Editing a minibinder against a Rhipicephalus lipocalin

Our starting design is a 69-residue minibinder with three helices, set against a lipocalin from Rhipicephalus ticks. Every structure and outcome here comes from a computer model of the interface, not from a lab measurement.

Target sequence: MHVRVSLAILILFCTHYTSPMQCFPKRRPIIYSIIQFVSTRQRVWTYKISQGGRLRCQYNTMRAITPQQMVYNRTYLYAGHRRSISLLGLFDAQHRNRMYVRTDDLRRTLLGMETLLYEATNTSCGVVKTESIDGTTYYELRVRNDSIARMPERSCESHFKCFARRGTVVYGRDCQDVLRRRK

Starting binder sequence: MRFLTDEIKELLRRVFGKDFSTMDEYVDYFYEEVGDSGDPDDDVDRNDPDFSVLAYLISRYILTHPPEE

Structure prediction before any mutation:
């Protein structure tokens, strides 16, 4: 997008100075540890998704973790219905940033794969690529519960934009209360 | 990936015992009638290993597909 007047110098600065931020360093790419990212007792919220779907207030809760796998719940709100899915994450020994998602049952049926593409230095947020067995691929900006009340770290937002042309915010303050059960 | 839709529909028909014409009908049935685990009045076997697969896939479908309008 170009603007051509004297004020275009300012906008030209935006388009000219902003060679797009390099979405990955060329010299030493960082391979983030998905084990480290998911190893928390906090709810890890999906703040933003690269798709414009119909669910809100999604979060993961780790129940157990070993160096090889994690058992966790994924909870979300859809059309007033609160649902929770029990999942098994198997960590990829050859790619420290990858986890295979499987059913949490005896069959351990493959459902997809998650790749941690970026994690903020303060560990408050990260960008995750999800590939589902139905062939869909999408990106999530995930935020730890203790950091979700503020805007995500700018570094997480910037990295999300490197992978996703659009993002839908699927978290709001109401998510803290709407998903609570009284039992 | 379109061919997976037919396989998914077959799985939906077997596990839910319904033969709907559209994916949105299966989504509506899942959320409105099947309910959370522990509803004793429907015929859906939640211990069927394929139920967990369907629950996951339905959740990803609603995430990636806006309503038909």
């Amino acid at each position: 997008m170009h603007v051509r007047v004297s004020l275009a110098i300012l906008i030209l600065f935006c388009t000219h100075y902003t060679s797009p931020m390099q979405c990955f360093p060329k010299r030493r790419p960082i391979i983030y540890s998905i084990i480290q990212f998911v190893s928390t007792r906090q709810r890890v919220w999906t703040y933003k998704i690269s798709q414009g779907g119909r669910l809100r207030c999604q979060y993961n809760t780790m129940r157990a973790i070993t160096p090889q796998q994690m058992v966790y719940n994924r909870t979300y709100l859809y059309a007033g219905h609160r649902r929770s899915i029990s999942l098994l994450g198997l960590f990829d020994a050859q790619h420290r940033n990858r986890m295979y998602v499987r059913t949490d049952d005896l069959r351990r049926t493959l459902l997809g794969m998650e790749t941690l593409l970026y994690e903020a230095t303060n560990t408050s947020c990260g960008v995750v690529k999800t590939e589902s067995i139905d062939g869909t691929t999408y990106y999530e900006l995930r935020v730890r519960n203790d950091s979700i009340a503020r805007m995500p770290e700018r570094s997480c937002e910037s990295h999300f934009k490197c992978f996703a042309r659009r993002g839908t915010v699927v978290y709001g303050r109401d998510c803290q209360d709407v998903l609570r059960r009284r039992k | 990936m379109r061919f997976l839709t037919d396989e998914i529909k077959e799985l939906l028909r077997r596990v839910f015992g319904k033969d709907f014409s559209t994916m949105d009908e299966y989504v509506d049935y899942f959320y409105e009638e099947v309910g959370d685990s522990g509803d004793p009045d429907d015929d859906v076997d939640r211990n069927d290993p394929d139920f967990s697969v369907l629950a996951y896939l339905i959740s990803r479908y609603i995430l990636t597909h806006p309503p038909e309008e």

The binder lays its second and third helices across the target's strands and neighbouring loops. Helix 2 meets target Tyr76, Tyr78, His81 and Arg83. Helix 3 runs from target Arg107, past Leu87 and Leu111, to Tyr138 and the loop holding Arg54. Helix 1 touches target Asp134. We compare each mutant with the baseline, the best design so far, beginning with this one.

1. If we make E32L, do we lose affinity? Prediction: yes, affinity falls sharply. Binder Glu32, in helix 2, hydrogen bonds to target His81. Leucine cannot make that bond, and the mutant finds no reliable placement on the target. This spot appears to need a polar partner.

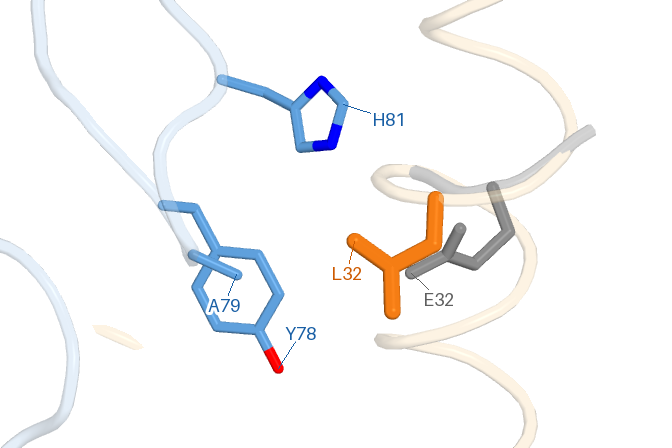
The E32L edit near target Tyr78, Ala79 and His81, with the old side chain gray, the new one orange and target residues blue. Each close-up shows one of several predicted models, with close polar atoms joined by dashes; the discussion ignores those that don't recur across predictions.

2. Is it true, as a colleague thinks, that D24E/Y56N/L57M/P66D binds more poorly than the baseline? Prediction: yes, far more poorly. In the baseline, binder Asp24 forms a salt bridge with target Arg54, Tyr56 lies against target Leu87 and Leu111, Leu57 meets target Ile133, and Pro66 grazes the Arg54 loop. The mutant has no dependable binding geometry. Putting a small polar asparagine against two leucines is a plausible cause, but four simultaneous edits prevent us from assigning blame.

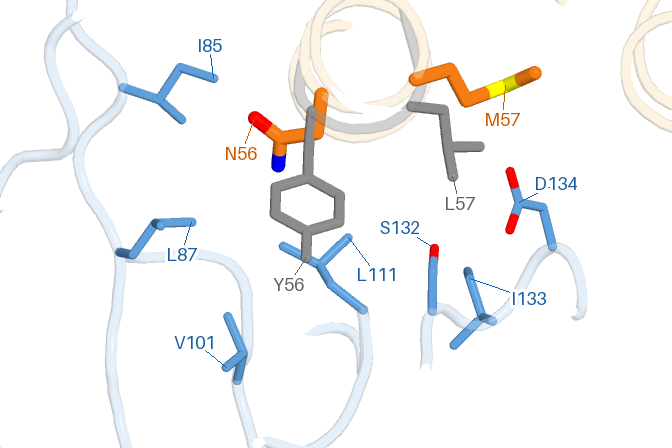
Y56N and L57M laid onto the earlier pose, near target Leu87, Leu111 and Ile133.

3. If we adopt F30L, is it worth keeping for binding? Prediction: no, binding declines steeply. Binder Phe30, in helix 2, only brushes target Arg83, yet with leucine the complex becomes uncertain. So small a contact does not explain the loss. Perhaps the ring supports the binder's own fold.

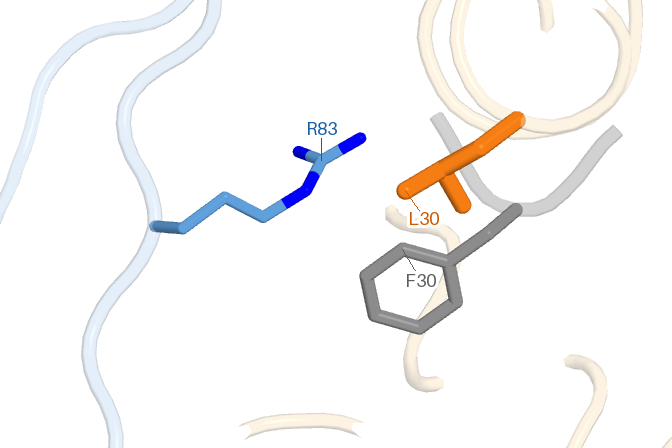
The F30L edit beside target Arg83.

4. Does I62Q strengthen binding? Prediction: no, binding gets much weaker. Binder Ile62, late in helix 3, nestles against target Arg54, Leu55 and Tyr78, and its backbone hydrogen bonds to that of Arg54. No convincing arrangement emerges with glutamine, whose polar amide probably suits this largely hydrophobic niche poorly.

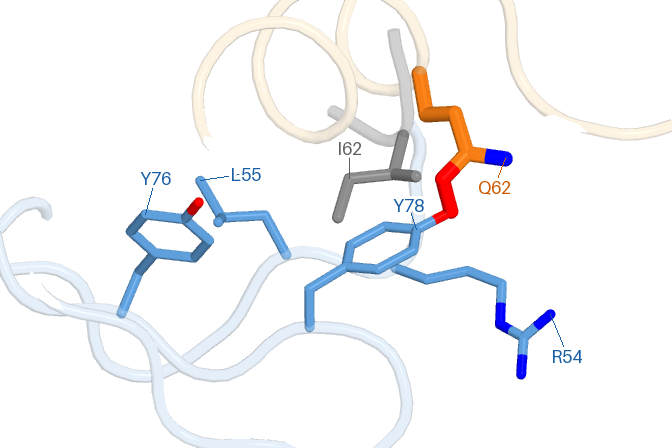
The I62Q edit among target Arg54, Leu55, Tyr76 and Tyr78.

5. If we make Y56S, does affinity suffer? Prediction: yes, severely. Serine removes the binder ring that covers target Leu87 and Leu111, and the model can no longer place the binder with confidence. Both this result and the earlier asparagine mutant fit a need for a large hydrophobic surface in the middle of helix 3.

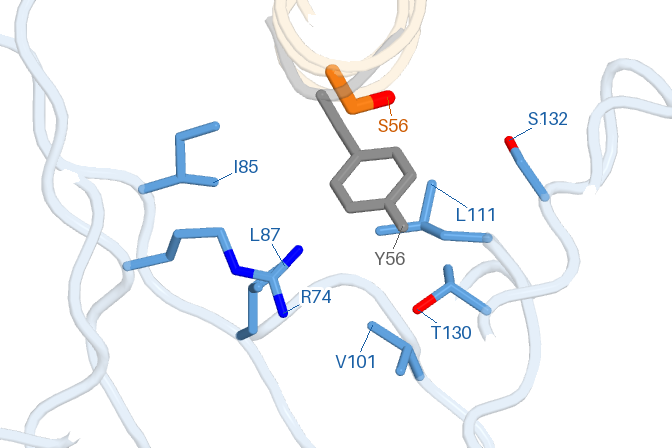
Y56S laid onto the earlier pose, near target Leu87, Val101 and Leu111.

6. Is a colleague right to think that S52K binds more poorly than the baseline? Prediction: no, it binds more strongly. Binder Ser52, early in helix 3, touches only target Thr103. Lysine keeps that contact, reaches target Asp105 and hydrogen bonds to the backbone of target Asp104. Its length and positive charge plausibly suit this acidic loop. Elsewhere, binder Val34 and Ser37 gain hydrogen bonds to target Arg83 and Ser84 respectively, while binder Ile62 loses its packing against target Arg54. We carry S52K forward as the baseline.

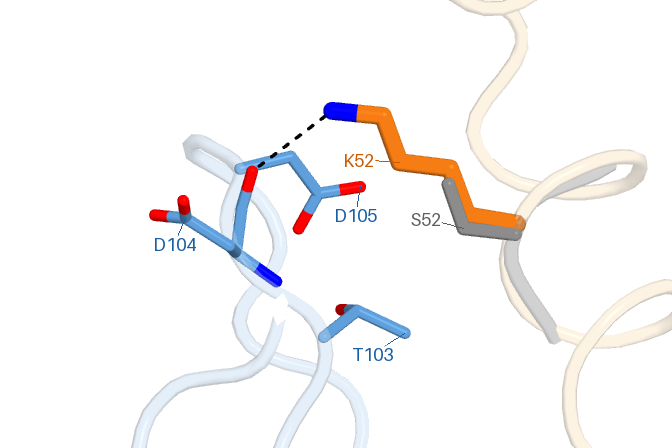
The S52K edit beside target Thr103, Asp104 and Asp105.

7. Would T64R be worth keeping for binding? Prediction: no, binding declines greatly. Binder Thr64, at the end of helix 3, lightly touches target Gln51 and Tyr138, whereas arginine rests on target Thr136. Binder Ile62 loses its backbone bond to target Arg54, and the binder's contacts from Leu4 to target Asp134 and from Ser37 to target Ser84 also disappear. The long side chain may disturb how the helix sits.

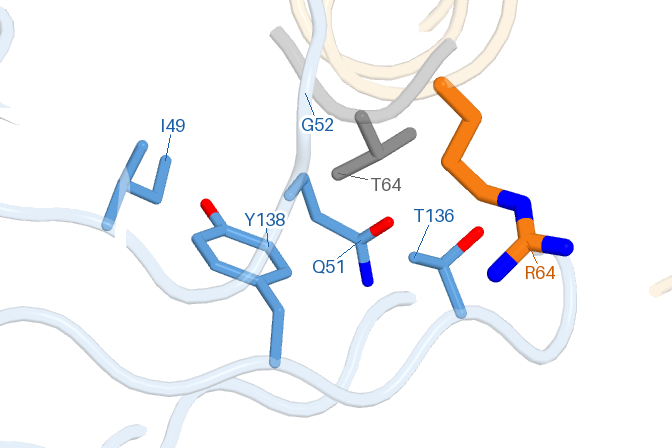
The T64R edit near target Gln51, Thr136 and Tyr138.

8. Does S37D strengthen binding? Prediction: no, binding stays about the same. Binder Ser37, in the loop after helix 2, hydrogen bonds to the backbone of target Ser84. Aspartate merely rests against that residue. Despite the target arginines nearby, the new charge finds no salt bridge, and the baseline stands.

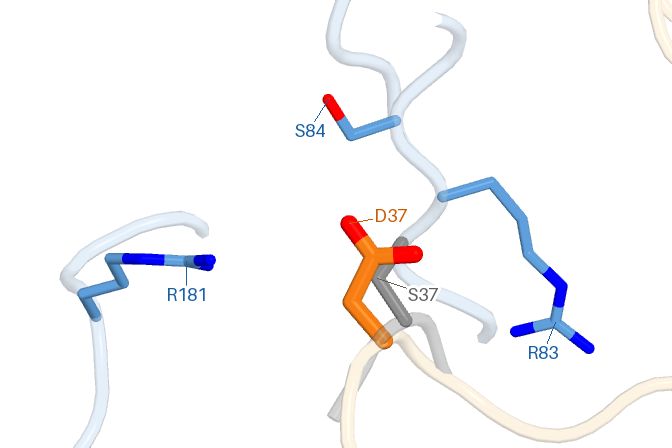
The S37D edit near target Arg83, Ser84 and Arg181.

9. If we make Y61Q, do we lose affinity? Prediction: yes, a great deal. Binder Tyr61, in helix 3, hardly contacts target Arg54, and glutamine only skims target Asp134 and Thr136. The whole binder shifts, however. It gains some contacts, but its Val27 leaves target Tyr78, its Tyr31 loses the hydrogen bond to target Tyr76, and its Arg14 approaches the like charge of target Arg107. The tyrosine may help hold the binder in shape.

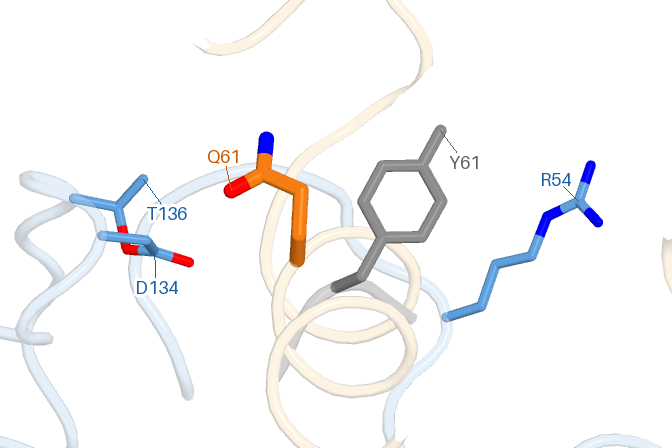
The Y61Q edit near target Arg54, Asp134 and Thr136.

10. A colleague expects D36E/D50N/R60K/L63K to bind more poorly than the baseline; do you agree? Prediction: the colleague is right, by a wide margin. Binder Asp36 and Asp50 form salt bridges with target Arg83 and Arg107 respectively. Binder Arg60 hydrogen bonds to target Gln58 and Tyr138, and binder Leu63 sits among target Ile49, Leu55 and Tyr138. The mutant yields no trustworthy complex. Losing the charge at 50 and forcing one into the hydrophobic site at 63 could both hurt, though neither is tested alone.

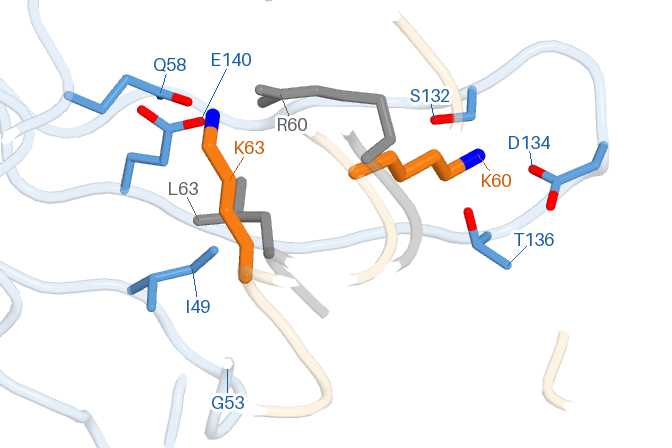
L63K and R60K laid onto the earlier pose, near target Ile49, Gln58, Ser132 and Asp134.

11. If we adopt D36S/S37D/R60E/I62V, is it worth keeping? Prediction: not especially; binding barely changes. Binder Ser36 touches target Arg83 without the former salt bridge, and Asp37 has no lasting partner. Binder Glu60 hydrogen bonds to target Ser132 and Tyr138, exchanging arginine's closeness to target Arg74 for another like-charge neighbour, target Asp134. Binder Val62 preserves isoleucine's contacts, consistent with that niche accepting a branched hydrophobic residue. Gains and losses may cancel, and we keep the baseline.

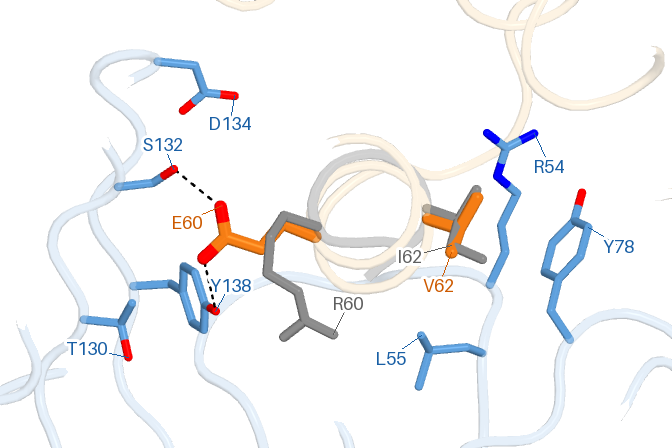
R60E and I62V near target Leu55, Tyr78, Ser132, Asp134 and Tyr138.

12. Does E7R/G38D/R60E/H65T strengthen binding? Prediction: yes, it does. Binder Glu60 again bonds to target Ser132 and Tyr138 and avoids the like-charge pairing with target Arg74, though it lies near target Asp134. Binder Thr65 retains histidine's backbone bond to target Arg54. Neither position 7 in helix 1 nor loop position 38 holds a steady target contact, before or after. Binder Tyr31 gains a backbone bond to target His81, while Ser37 loses its bond to target Ser84. Since R60E also appears in the preceding, neutral mutant, we cannot credit it alone. All four edits join the baseline.

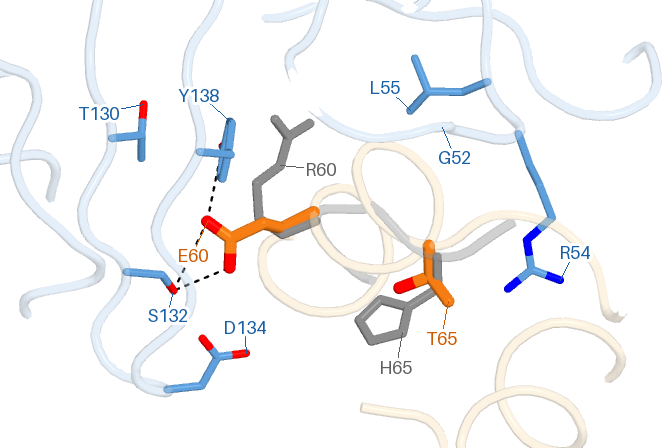
R60E and H65T near target Arg54, Ser132, Asp134 and Tyr138.

13. If we make F30I, do we lose affinity? Prediction: yes, affinity falls. Isoleucine, like phenylalanine, only grazes target Arg83, so the changes lie elsewhere. Binder Tyr31 stops packing against target Tyr76, binder Glu60 loses its bond to target Tyr138, and binder Thr64 leaves target Gln51. With both leucine and isoleucine faring worse, the aromatic ring probably helps position the binder's helices.

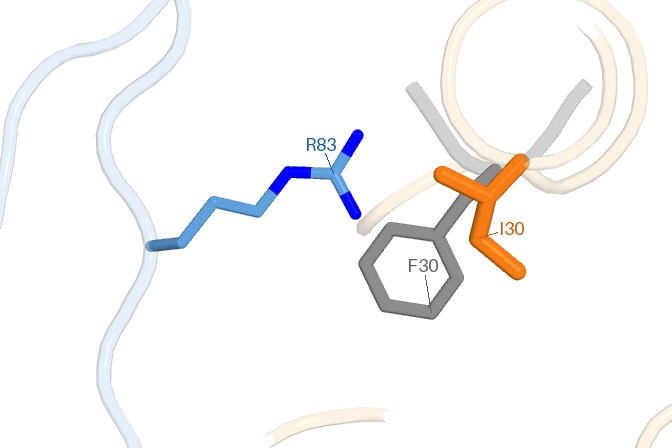
The F30I edit beside target Arg83.

14. Is it true, as a colleague suspects, that F3K/L4K/D36S/S37D binds more poorly than the baseline? Prediction: no, it binds more strongly. Binder positions 3, 4 and 37 have no steady target partners in the baseline. Now Lys3 brushes target Asp134, and Lys4 packs against it and bonds to it through the backbone. Binder Ser36 keeps aspartate's contact with target Arg83 and adds His81, which binder Tyr31 releases. Binder Asp37 makes a salt bridge and a backbone pairing with target Arg82, plus hydrogen bonds to target Ser84. The inherited binder Asp38 now forms salt bridges with target Arg82 and Arg181.

Why does Asp37 engage now, after two neutral appearances? Perhaps Ser36, Asp37 and Asp38 together let the loop fit this basic patch, although the lysines may also contribute. We carry all four edits forward.

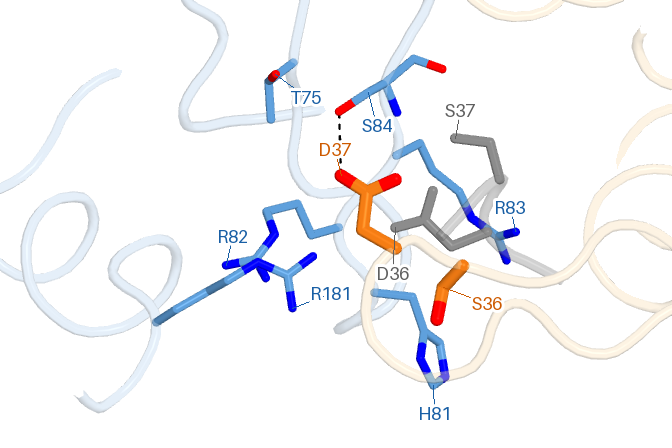
S37D and D36S, with the old binder laid onto the new pose, near target His81, Arg82, Arg83, Ser84 and Arg181.

15. Would L57V be worth adopting for binding? Prediction: not especially; binding hardly moves. Binder Leu57, in helix 3, touches target Ile133, and the shorter valine loses that contact. Meanwhile binder Lys4 trades its backbone bond to target Asp134 for a salt bridge. The Ile133 contact seems dispensable or compensated, and Leu57 stays.

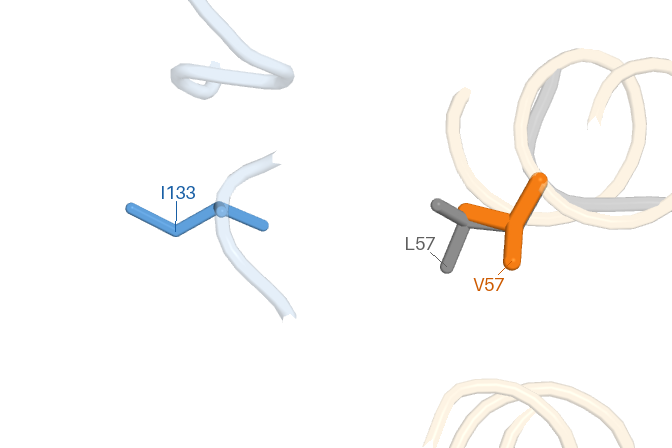
The L57V edit beside target Ile133.

16. Does K3H strengthen binding? Prediction: no, it stays about the same. Near the binder's N-terminus, lysine and histidine both make only glancing contact with target Asp134, suggesting that a full positive charge matters little here. Binder Leu63 gains a backbone bond to target Gly53 without clear benefit, so Lys3 stays.

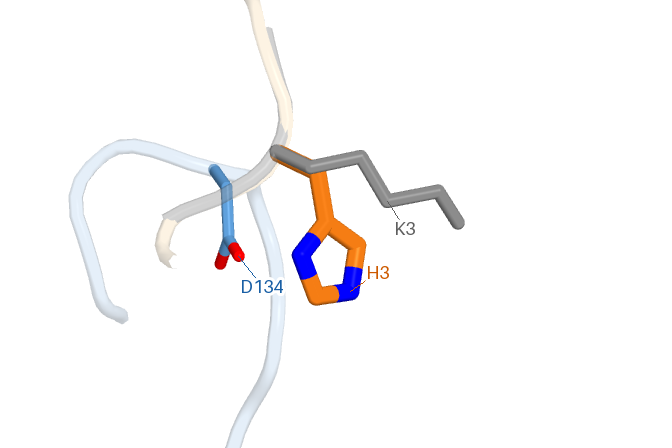
The K3H edit beside target Asp134.

17. If we make D38E/D50E/E60P/L63F, do we lose affinity? Prediction: yes, it drops drastically. The edits lengthen the binder acids that pair with target Arg82, Arg181 and Arg107, remove binder Glu60's bonds to target Ser132 and Tyr138, and enlarge binder Leu63 beside target Ile49 and Leu55. No credible docking results. Proline could distort helix 3 and phenylalanine could crowd its site, but we cannot separate these effects.

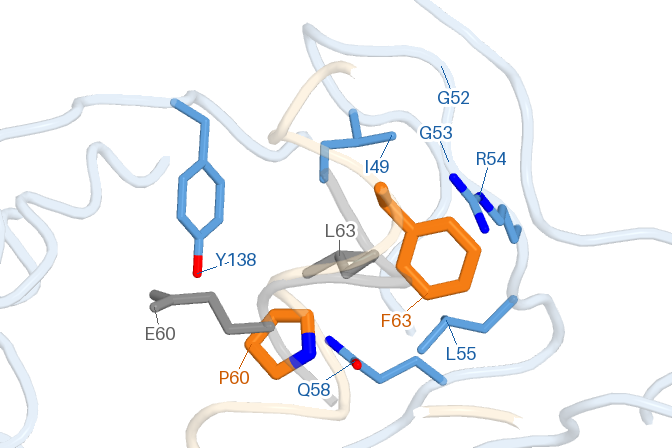
L63F and E60P laid onto the earlier pose, near target Ile49, Leu55, Gln58 and Tyr138.

The best design overall is mutant 14, carrying F3K/L4K/E7R/D36S/S37D/G38D/S52K/R60E/H65T. It is predicted to bind far better than the starting design, with a confidently modelled interface.

Final binder sequence: MRKKTDRIKELLRRVFGKDFSTMDEYVDYFYEEVGSDDDPDDDVDRNDPDFKVLAYLISEYILTTPPEE

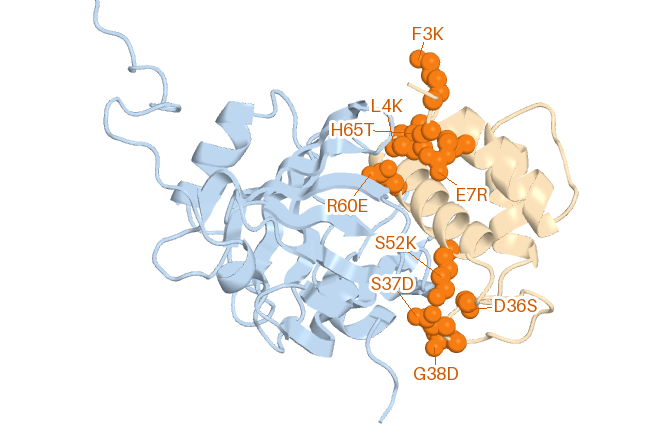
The whole final complex, with the target pale blue, the binder pale orange and side chains that differ from the start as orange spheres.

What, then, does this target want? The predictions favor a hydrophobic centre: a large ring at binder position 56 over target Leu87, Val101 and Leu111, a branched hydrophobic residue at 62 against target Leu55 and Tyr78, and leucine at 63 beside target Ile49. Binder Val27 and Tyr31 cover the target's Tyr76 and Tyr78 patch.

Around that centre, they favor matched polar groups: glutamate at binder position 32, lysine at 52 for the target's Asp104 and Asp105 loop, and acids at 24 and 50 for target Arg54 and Arg107. With support only from combined edits, they also favor binder Ser36, Asp37 and Asp38 along the target's Arg82 patch, Glu60 at target Ser132 and Tyr138, and Lys4 at target Asp134.

They count against small polar residues at binder position 56, glutamine at 62, arginine at 64, and removing the rings of binder Phe30 or Tyr61, which seem to matter despite scarcely meeting the target.